Researcher: The target is a U-box domain-containing protein from Bdelloidea, possibly just one domain of it: MSSVDIQQYLICPLTLQLFNDPVTAEDGHTYERKAITEWITQHDTSPVTKKFLSINRLTPNCAIKDAVETFERQQAQRNIQSDVSIADANANG

The starting binder is a nanobody of 115 residues: QLQLVESGGGLVQAGGSMRLSCAASTNIIILEVGWHRQAPGKQRELVAKIDDKDTIYADSVKGRFTISRDNTKNTVYLQMNSLKVEDTAVYYCAADHKYTGKTYWGQGTQVTVSS

The predicted pose of the binder on its target:
Amino acid sequence: MSSVDIQQYLICPLTLQLFNDPVTAEDGHTYERKAITEWITQHDTSPVTKKFLSINRLTPNCAIKDAVETFERQQAQRNIQSDVSIADANANG
Amino acid sequence: QLQLVESGGGLVQAGGSMRLSCAASTNIIILEVGWHRQAPGKQRELVAKIDDKDTIYADSVKGRFTISRDNTKNTVYLQMNSLKVEDTAVYYCAADHKYTGKTYWGQGTQVTVSS
């Protein structure tokens, strides 16, 4: 699996940004909590299935949250390595 | 930022079949995705659109074209059967994002139907 495929699962379909507080709704899909809450307040239904959704039935998705944190850690390490190789060779490696 | 990449276009004989693919850079579950086409000298027109299970087709392609999607591959397909010379156009994938209200377009793929 390529890193691009993994990254797709880490992106909220509503915000198009990396998850911060991923929650799984009764429709079986995972959304950013703030975004799906806003959507349900306006529409009362799943943006996917159009069936009723309740804000009270949003369950945290710890696996995706952990995966995002791991991805962000790896990206930060990669960016630091690029910058350090230009600016500072004495970093404790 | 959502990117769409079309593939599958080319040359085909009239009466033939062709399948276009539109791969999205993110999950497509809340996108309304459609195919539009623009023939030389004409305005871009909707060909087919899919939102979850709901589909819409232009009258000129109804019964010949089928739009579908594969959420596991984040890809939308347009199966084109019984192709006519009149179907010759650049075909564009477009996605309407239901939450942000933005529309995203692909670069287009040429479909040429020879008689």

How does it sit on the target?

Modeller: The structures are computed rather than measured, so every effect on binding is a prediction too. Residues are numbered sequentially along each chain, not by an antibody scheme.

In the binder's CDR1, Thr26 rests on target Leu16, Ile29 lies against target Pro13, His29 and Val48, and Ile30 covers target Pro13, Leu14 and Pro47. Asp51 in CDR2 forms a salt bridge with target Lys50.

In CDR3, His97 hydrogen-bonds to the target backbone at Pro13 and Leu14, Lys98 reaches target Trp39 and Pro47, Tyr99 meets target Leu14, Ala35 and Glu38, and Tyr104 leans on target Leu16. From the framework, Asn74 and the backbone of Ala24 hydrogen-bond to target Gln8. This design is our first reference.

Researcher: Is Tyr99Phe, in the binder's CDR3, worth making?

Modeller: Probably not; binding is predicted to fall sharply. Tyr99 sits against target Leu14, Ala35 and Glu38 and hydrogen-bonds to that glutamate. Phenylalanine keeps the ring but lacks the hydroxyl, and the mutant cannot be placed reliably on the target. That suggests the hydroxyl helps anchor the loop.

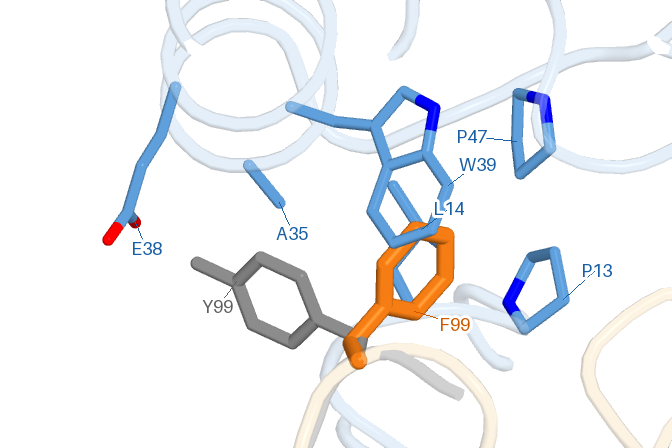
Tyr99Phe laid onto the reference pose, with the old side chain gray, the new one orange, and target residues including Leu14, Ala35 and Glu38 blue. In every panel, a dashed line is a polar contact in that particular model; the text counts only contacts that most of the models share.

Researcher: How does a mutant with Ile30Ala in CDR1 and Lys98Ser in CDR3 compare with the reference?

Modeller: It probably outperforms it, and becomes the new reference. Ala30 keeps target Pro13 but gives up Leu14 and Pro47. Ser98 still touches target Trp39, without the lysine's hydrogen bond to the Pro47 backbone. Meanwhile, binder Asn27 gains a hydrogen bond to the backbone of target Ile11. Smaller side chains may let the loops settle differently, but neither replacement can be credited alone.

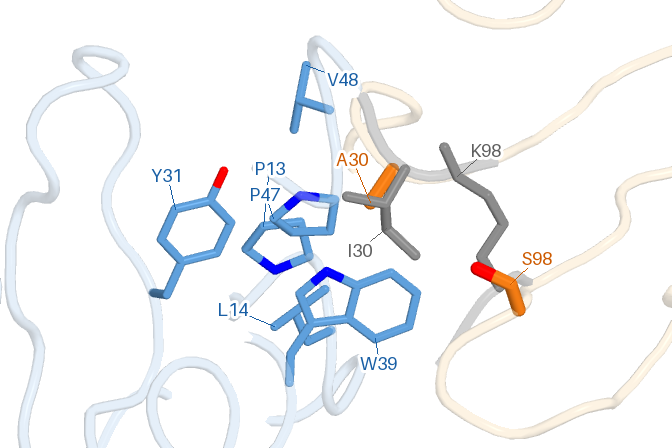
Ile30Ala and Lys98Ser beside target residues including Pro13, Leu14, Trp39 and Pro47.

Researcher: What does Thr26Ser in CDR1 do to the strength of the complex?

Modeller: Nothing notable is predicted, so the reference stays. Thr26 now only grazes target Gln8, Ile11 and Leu16, and serine, a methyl group smaller, does likewise. The bond from binder Asn27 to target Ile11 disappears at no evident cost.

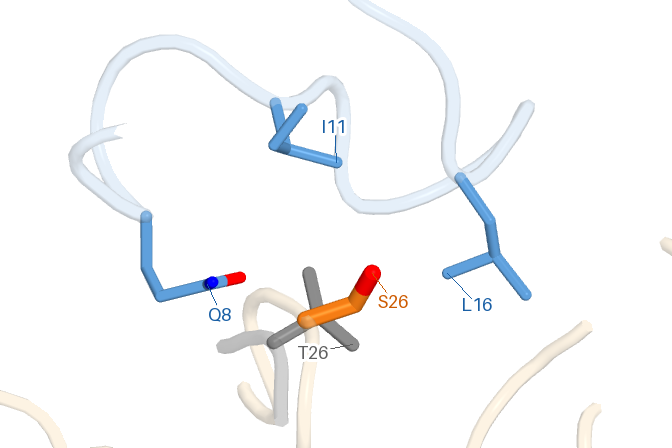
Thr26Ser with target Gln8, Ile11 and Leu16.

Researcher: Is His97Leu in CDR3 a favourable change for binding?

Modeller: It is predicted to be neutral and is not carried forward. Like histidine, leucine lies against target Leu14 and Leu16, but its side chain cannot hydrogen-bond to the backbone of Pro13 and Leu14. Binder Leu2 picks up a contact with target Leu16, so nonpolar packing may offset the lost bonds.

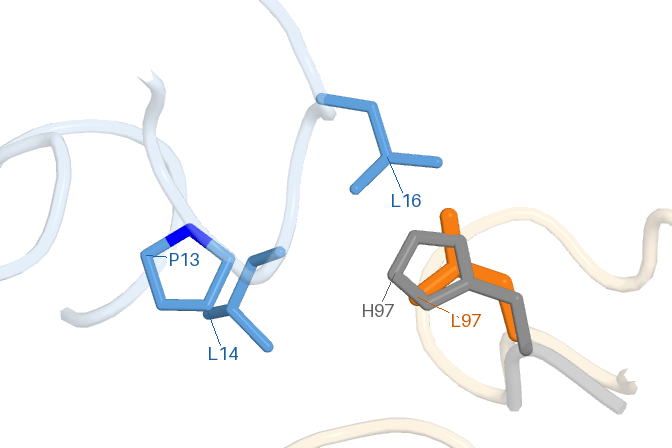
His97Leu with target Pro13, Leu14 and Leu16.

Researcher: Does the Ile29Leu mutant, in CDR1, bind more tightly than the reference?

Modeller: Yes, it is predicted to, and it takes over as the reference. Isoleucine touches target Pro13, His29 and Val48, while leucine keeps His29 and Val48. The two are equal in size and differ in where they branch. Leucine's shape may suit this largely nonpolar patch better, though the contacts alone don't explain the gain.

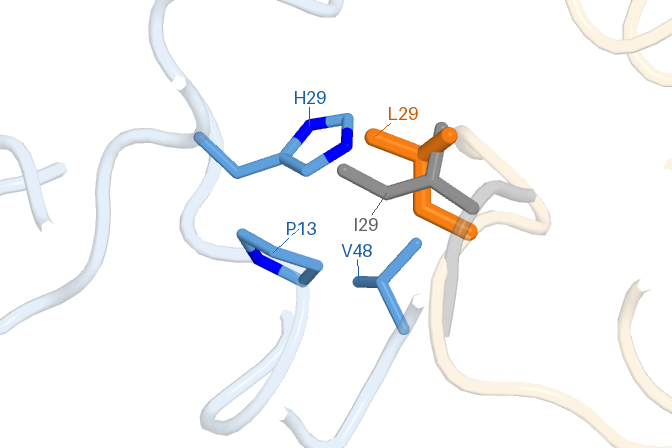
Binder Ile29Leu with target Pro13, His29 and Val48.

Researcher: Would Thr26Asp in CDR1 be worthwhile?

Modeller: Probably not; binding is expected to fall. In the current reference, Thr26 hydrogen-bonds to target Gln8, whereas aspartate only brushes it. A plausible cost is bringing a negative charge to the interface without a partner to repay its loss of water. Threonine stays.

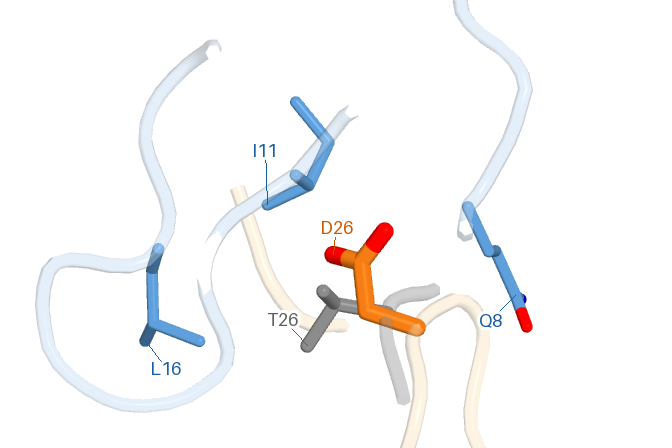
Thr26Asp near target Gln8, Ile11 and Leu16.

Researcher: With Leu29 now in the binder, how does His97Leu compare?

Modeller: It probably matches the reference, so histidine stays. Leucine again keeps the contacts with target Leu14 and Leu16 and drops the backbone bonds to Pro13 and Leu14, this time with no new contact elsewhere. Those bonds seem dispensable when leucine fills the space.

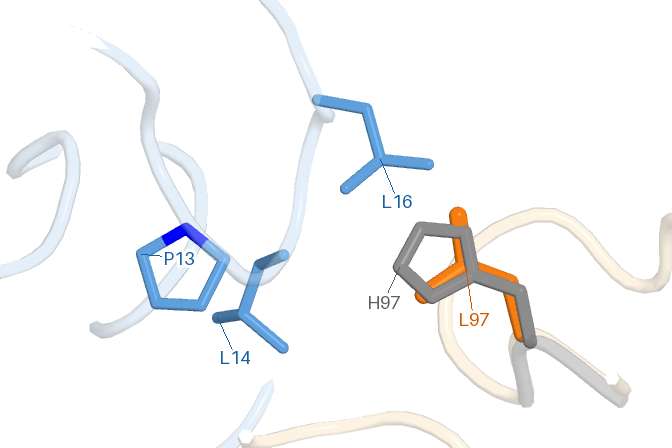
His97Leu beside target Pro13, Leu14 and Leu16.

Researcher: What do Leu29His in CDR1 and Asp51Leu in CDR2 together do to the complex?

Modeller: They are predicted to weaken it greatly. In the reference, Leu29 nestles against target His29 and Val48, and Asp51 pairs with target Lys50. The mutant has no dependable binding pose. Histidine brings polarity to a packing position and leucine cannot form a salt bridge, so either replacement, or both, could be responsible.

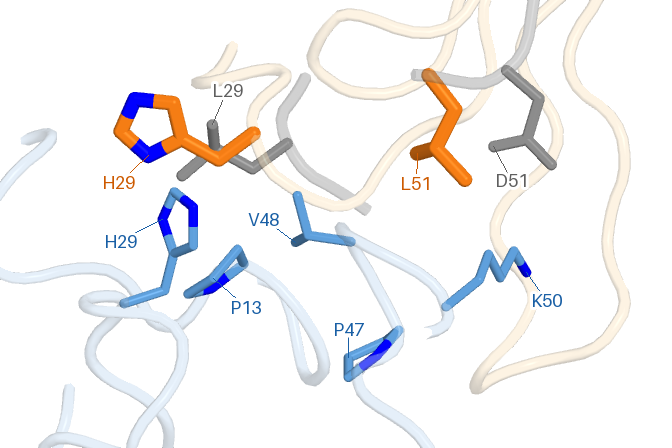
Binder Leu29His and Asp51Leu with target residues including His29, Val48 and Lys50.

Researcher: Could you say whether Tyr99Ile in CDR3 is favourable?

Modeller: It is predicted to be strongly unfavourable. Tyr99 here contacts target Leu14, Thr15 and Ala35 and hydrogen-bonds to Glu38; with isoleucine, the binder's placement becomes uncertain. Taken with phenylalanine, this suggests that hydrophobicity is not enough, and that the site needs tyrosine's reach and polar tip.

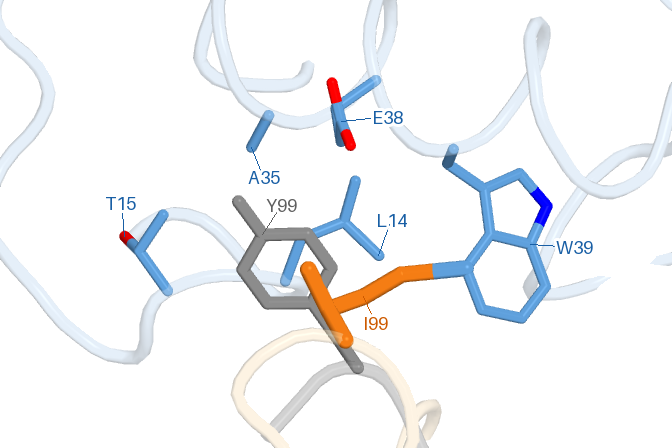
Tyr99Ile with target Leu14, Thr15, Ala35, Glu38 and Trp39.

Researcher: Does Thr26Arg in CDR1 make the binder hold more tightly?

Modeller: No, the expected binding is about as tight, and the reference stands. Arginine loses the hydrogen bond to target Gln8 and merely skims Ile11 and Leu16. Binder Ala30 shifts from target Pro13 to Leu14 and Pro47. Binder His97 gains target Thr15 but loses its bond to Pro13 and its packing against Leu14. These exchanges may cancel out.

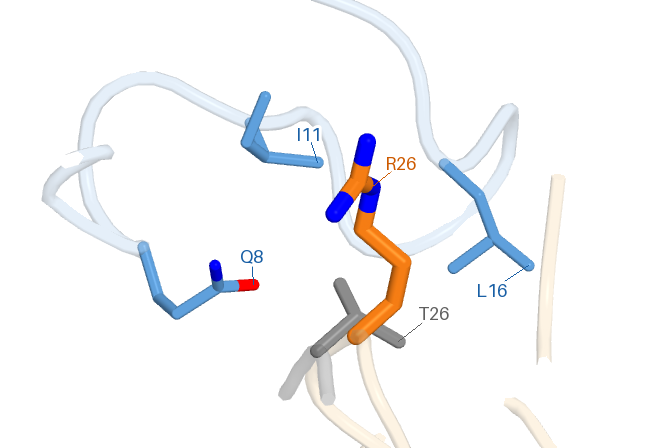
Thr26Arg with target Gln8, Ile11 and Leu16.

Researcher: Consider Thr26Tyr in CDR1 with His97Phe in CDR3. Is the pair worth it?

Modeller: Probably not; a large drop in binding is predicted. Thr26 bonds to target Gln8, and His97 to the backbone of target Pro13 and Leu14, but the mutant gives no trustworthy arrangement to compare. Both replacements add bulk, and phenylalanine lacks histidine's bonding nitrogens. Crowding is possible, though neither change can be singled out.

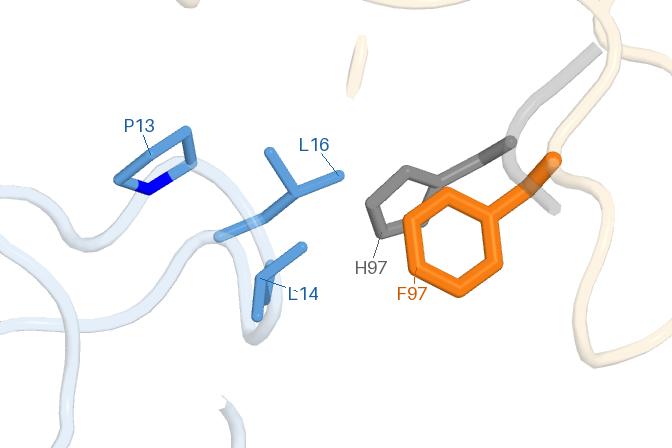
His97Phe, with the mutant laid onto the reference pose, beside target Pro13, Leu14 and Leu16.

Researcher: Evaluate Leu29Met in CDR1 against the reference.

Modeller: It probably underperforms by a wide margin. Methionine touches target His29 and Val48 just as leucine does, so the contacts don't account for the loss. One possibility is that a flexible, unbranched chain costs more to hold still and fills the patch less snugly.

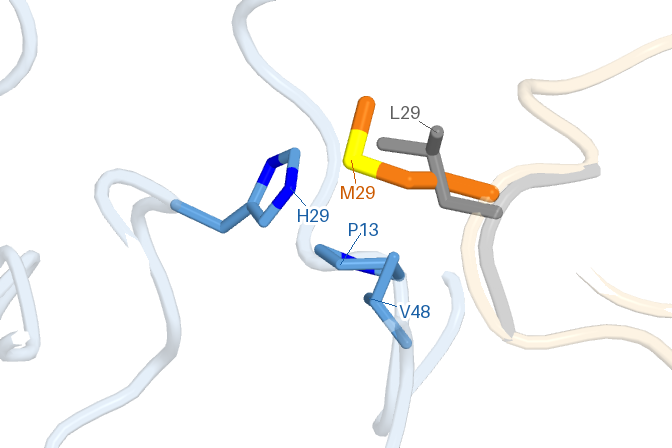
Binder Leu29Met with target Pro13, His29 and Val48.

Researcher: How does Tyr104His in CDR3 affect the strength of the complex?

Modeller: The computed strength hardly changes, and tyrosine stays. Tyr104 has only a glancing contact with target Leu16 in this reference, and histidine makes no lasting one. Elsewhere, binder Thr26, Leu29 and Ala30 gain contacts with target Leu16, Pro13 and Pro47 respectively, while binder His97 loses its bond to target Pro13 and its packing with Leu14. Position 104 looks peripheral.

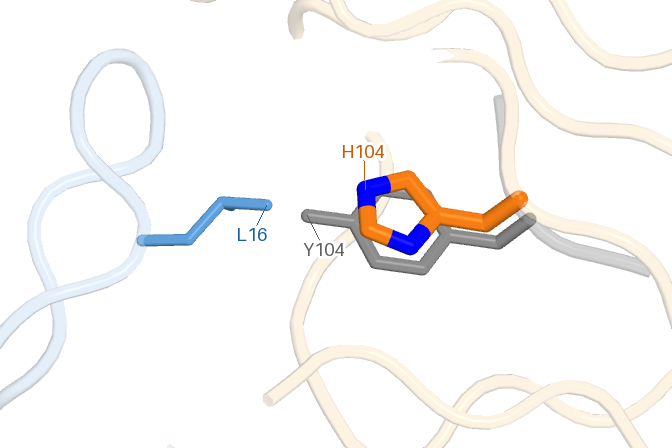
Tyr104His near target Leu16.

Researcher: Is Thr26Trp in CDR1 a favourable replacement?

Modeller: No, it is modelled as unfavourable. Tryptophan trades the hydrogen bond to target Gln8 for packing against Ile11 and Leu16. Arginine loses that same bond without a penalty, so the bond alone is an unlikely explanation. The large, rigid ring may be awkward to accommodate.

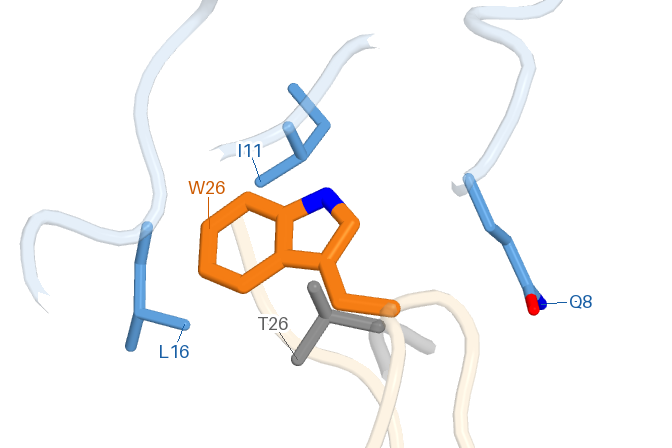
Thr26Trp beside target Gln8, Ile11 and Leu16.

Researcher: Does a mutant with Asn27Tyr in CDR1 and His97Met in CDR3 bind more tightly than the reference?

Modeller: No, it is predicted to bind far less tightly, and neither replacement is kept. Binder Asn27 bonds through its backbone to target Gln8, hydrogen-bonds to the backbone of target Ile11 and rests on Pro13. Binder His97 bonds to the target backbone at Pro13 and Leu14. The mutant finds no convincing position on the target. Tyrosine may be too bulky for asparagine's place, and methionine cannot reproduce histidine's bonds, but their effects cannot be separated.

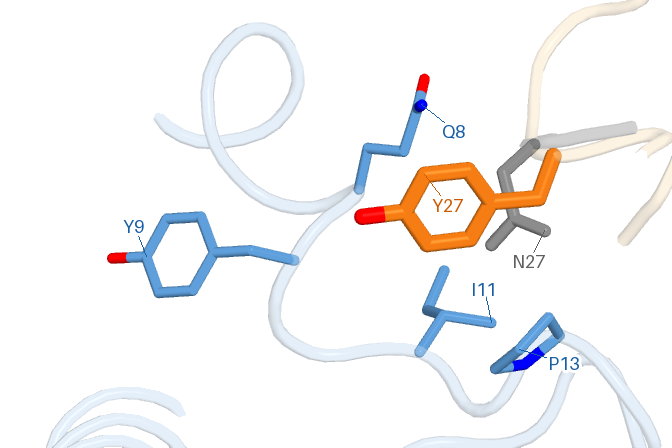
Asn27Tyr with target Gln8, Tyr9, Ile11 and Pro13.

Researcher: Is His97Asn in CDR3 worth making?

Modeller: Probably, yes. A gain in binding is predicted, and this mutant becomes the reference. Asparagine keeps the hydrogen bond to the backbone of target Leu14, while giving up the bond to Pro13 and the packing against Leu14 and Leu16. Binder Ala30 gains a contact with target Pro47. A compact amide may meet the target backbone with less strain than the ring. Since leucine is tolerated too, the bond seems helpful rather than essential.

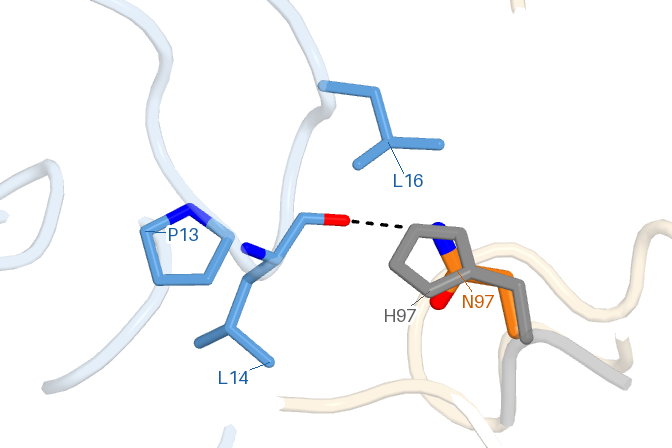
His97Asn with target Pro13, Leu14 and Leu16.

Researcher: How does Asp52Tyr in CDR2 compare with that reference?

Modeller: It probably matches it, so aspartate stays. Asp52 scarcely reaches target Val48 and Thr49, whereas the tyrosine lies against both. The added contact brings no predicted gain, perhaps because the ring remains too exposed to contribute much.

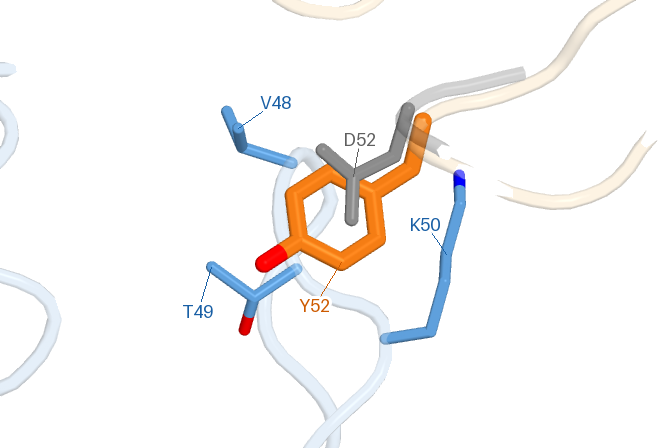
Asp52Tyr beside target Val48, Thr49 and Lys50.

Researcher: What does Thr100Ile in CDR3 do to the strength of the complex?

Modeller: Little change is expected, and the reference stands. Threonine only brushes target Leu14, while isoleucine settles against target Thr15 and Leu16. A nonpolar side chain is a reasonable partner for leucine, so the contacts don't explain why the extra packing goes unrewarded.

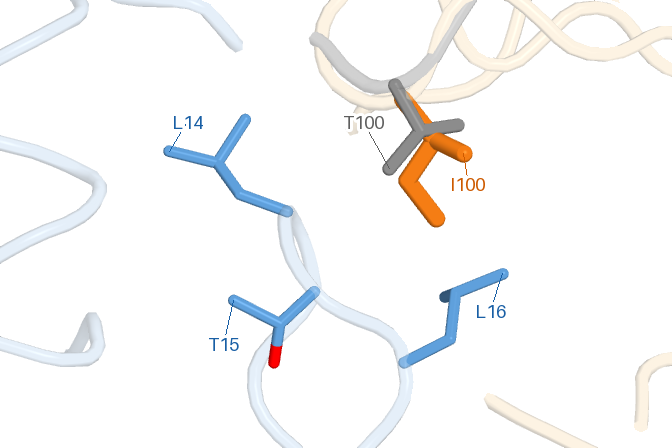
Thr100Ile with target Leu14, Thr15 and Leu16.

Researcher: Is Leu29Phe in CDR1 favourable for binding?

Modeller: No, it is predicted to be unfavourable, and leucine stays. In this reference Leu29 touches target Pro13 and His29. Phenylalanine keeps both and adds target Val48, but binder Ala30 loses its contact with target Pro47. The larger ring may gain its own contact by nudging the neighbouring part of the loop out of place.

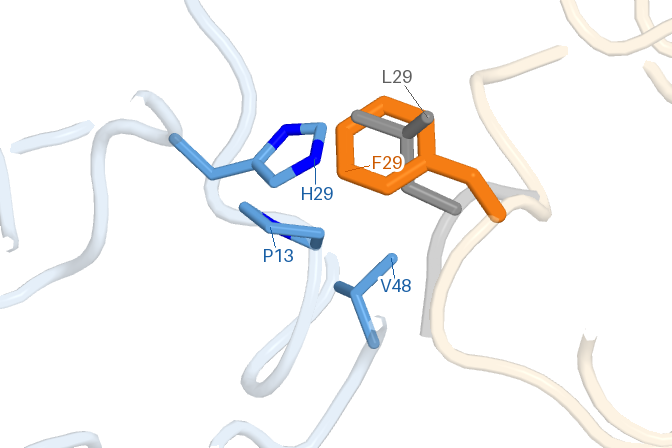
Binder Leu29Phe with target Pro13, His29 and Val48.

Researcher: Which design ranks highest overall?

Modeller: The one carrying Ile29Leu, Ile30Ala, His97Asn and Lys98Ser: QLQLVESGGGLVQAGGSMRLSCAASTNILALEVGWHRQAPGKQRELVAKIDDKDTIYADSVKGRFTISRDNTKNTVYLQMNSLKVEDTAVYYCAADNSYTGKTYWGQGTQVTVSS

It is predicted to bind far better than the starting design, with moderate confidence in the modelled interface.

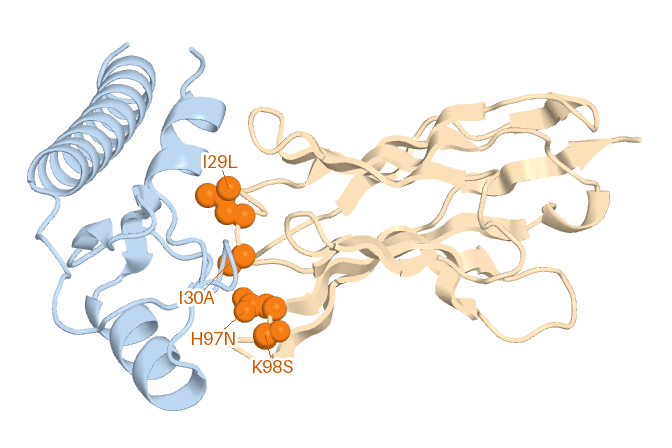
The whole final complex, with the target pale blue, the binder pale orange, and the side chains that differ from the start as orange spheres.

Researcher: What does this target want from a binder?

Modeller: The predictions favour CDR1 and CDR3 fitting closely around the target loop from Ile11 to Leu16. The clearest preference is for tyrosine at binder position 99, packed against target Leu14, Ala35 and Trp39 and hydrogen-bonded to Glu38. At binder position 29, leucine suits target Pro13 and His29 better than isoleucine, methionine or phenylalanine does. At 97, asparagine bonded to the backbone of target Leu14 ranks highest. The small Ala30 and Ser98 are favoured as a pair, the first against target Pro13 and Pro47 and the second against target Trp39.

The best design also keeps binder Asn27 bonded to the target backbone, Asn74 bonded to target Gln8, and Asp51 paired with target Lys50, though no mutant isolates their contributions.

At binder position 26, threonine, serine and arginine fare alike, while the predictions argue against aspartate and tryptophan. They also argue against removing the hydroxyl at 99. Extra packing from positions 52 and 100 earns nothing evident, so a good fit at the central positions appears to matter more than added bulk.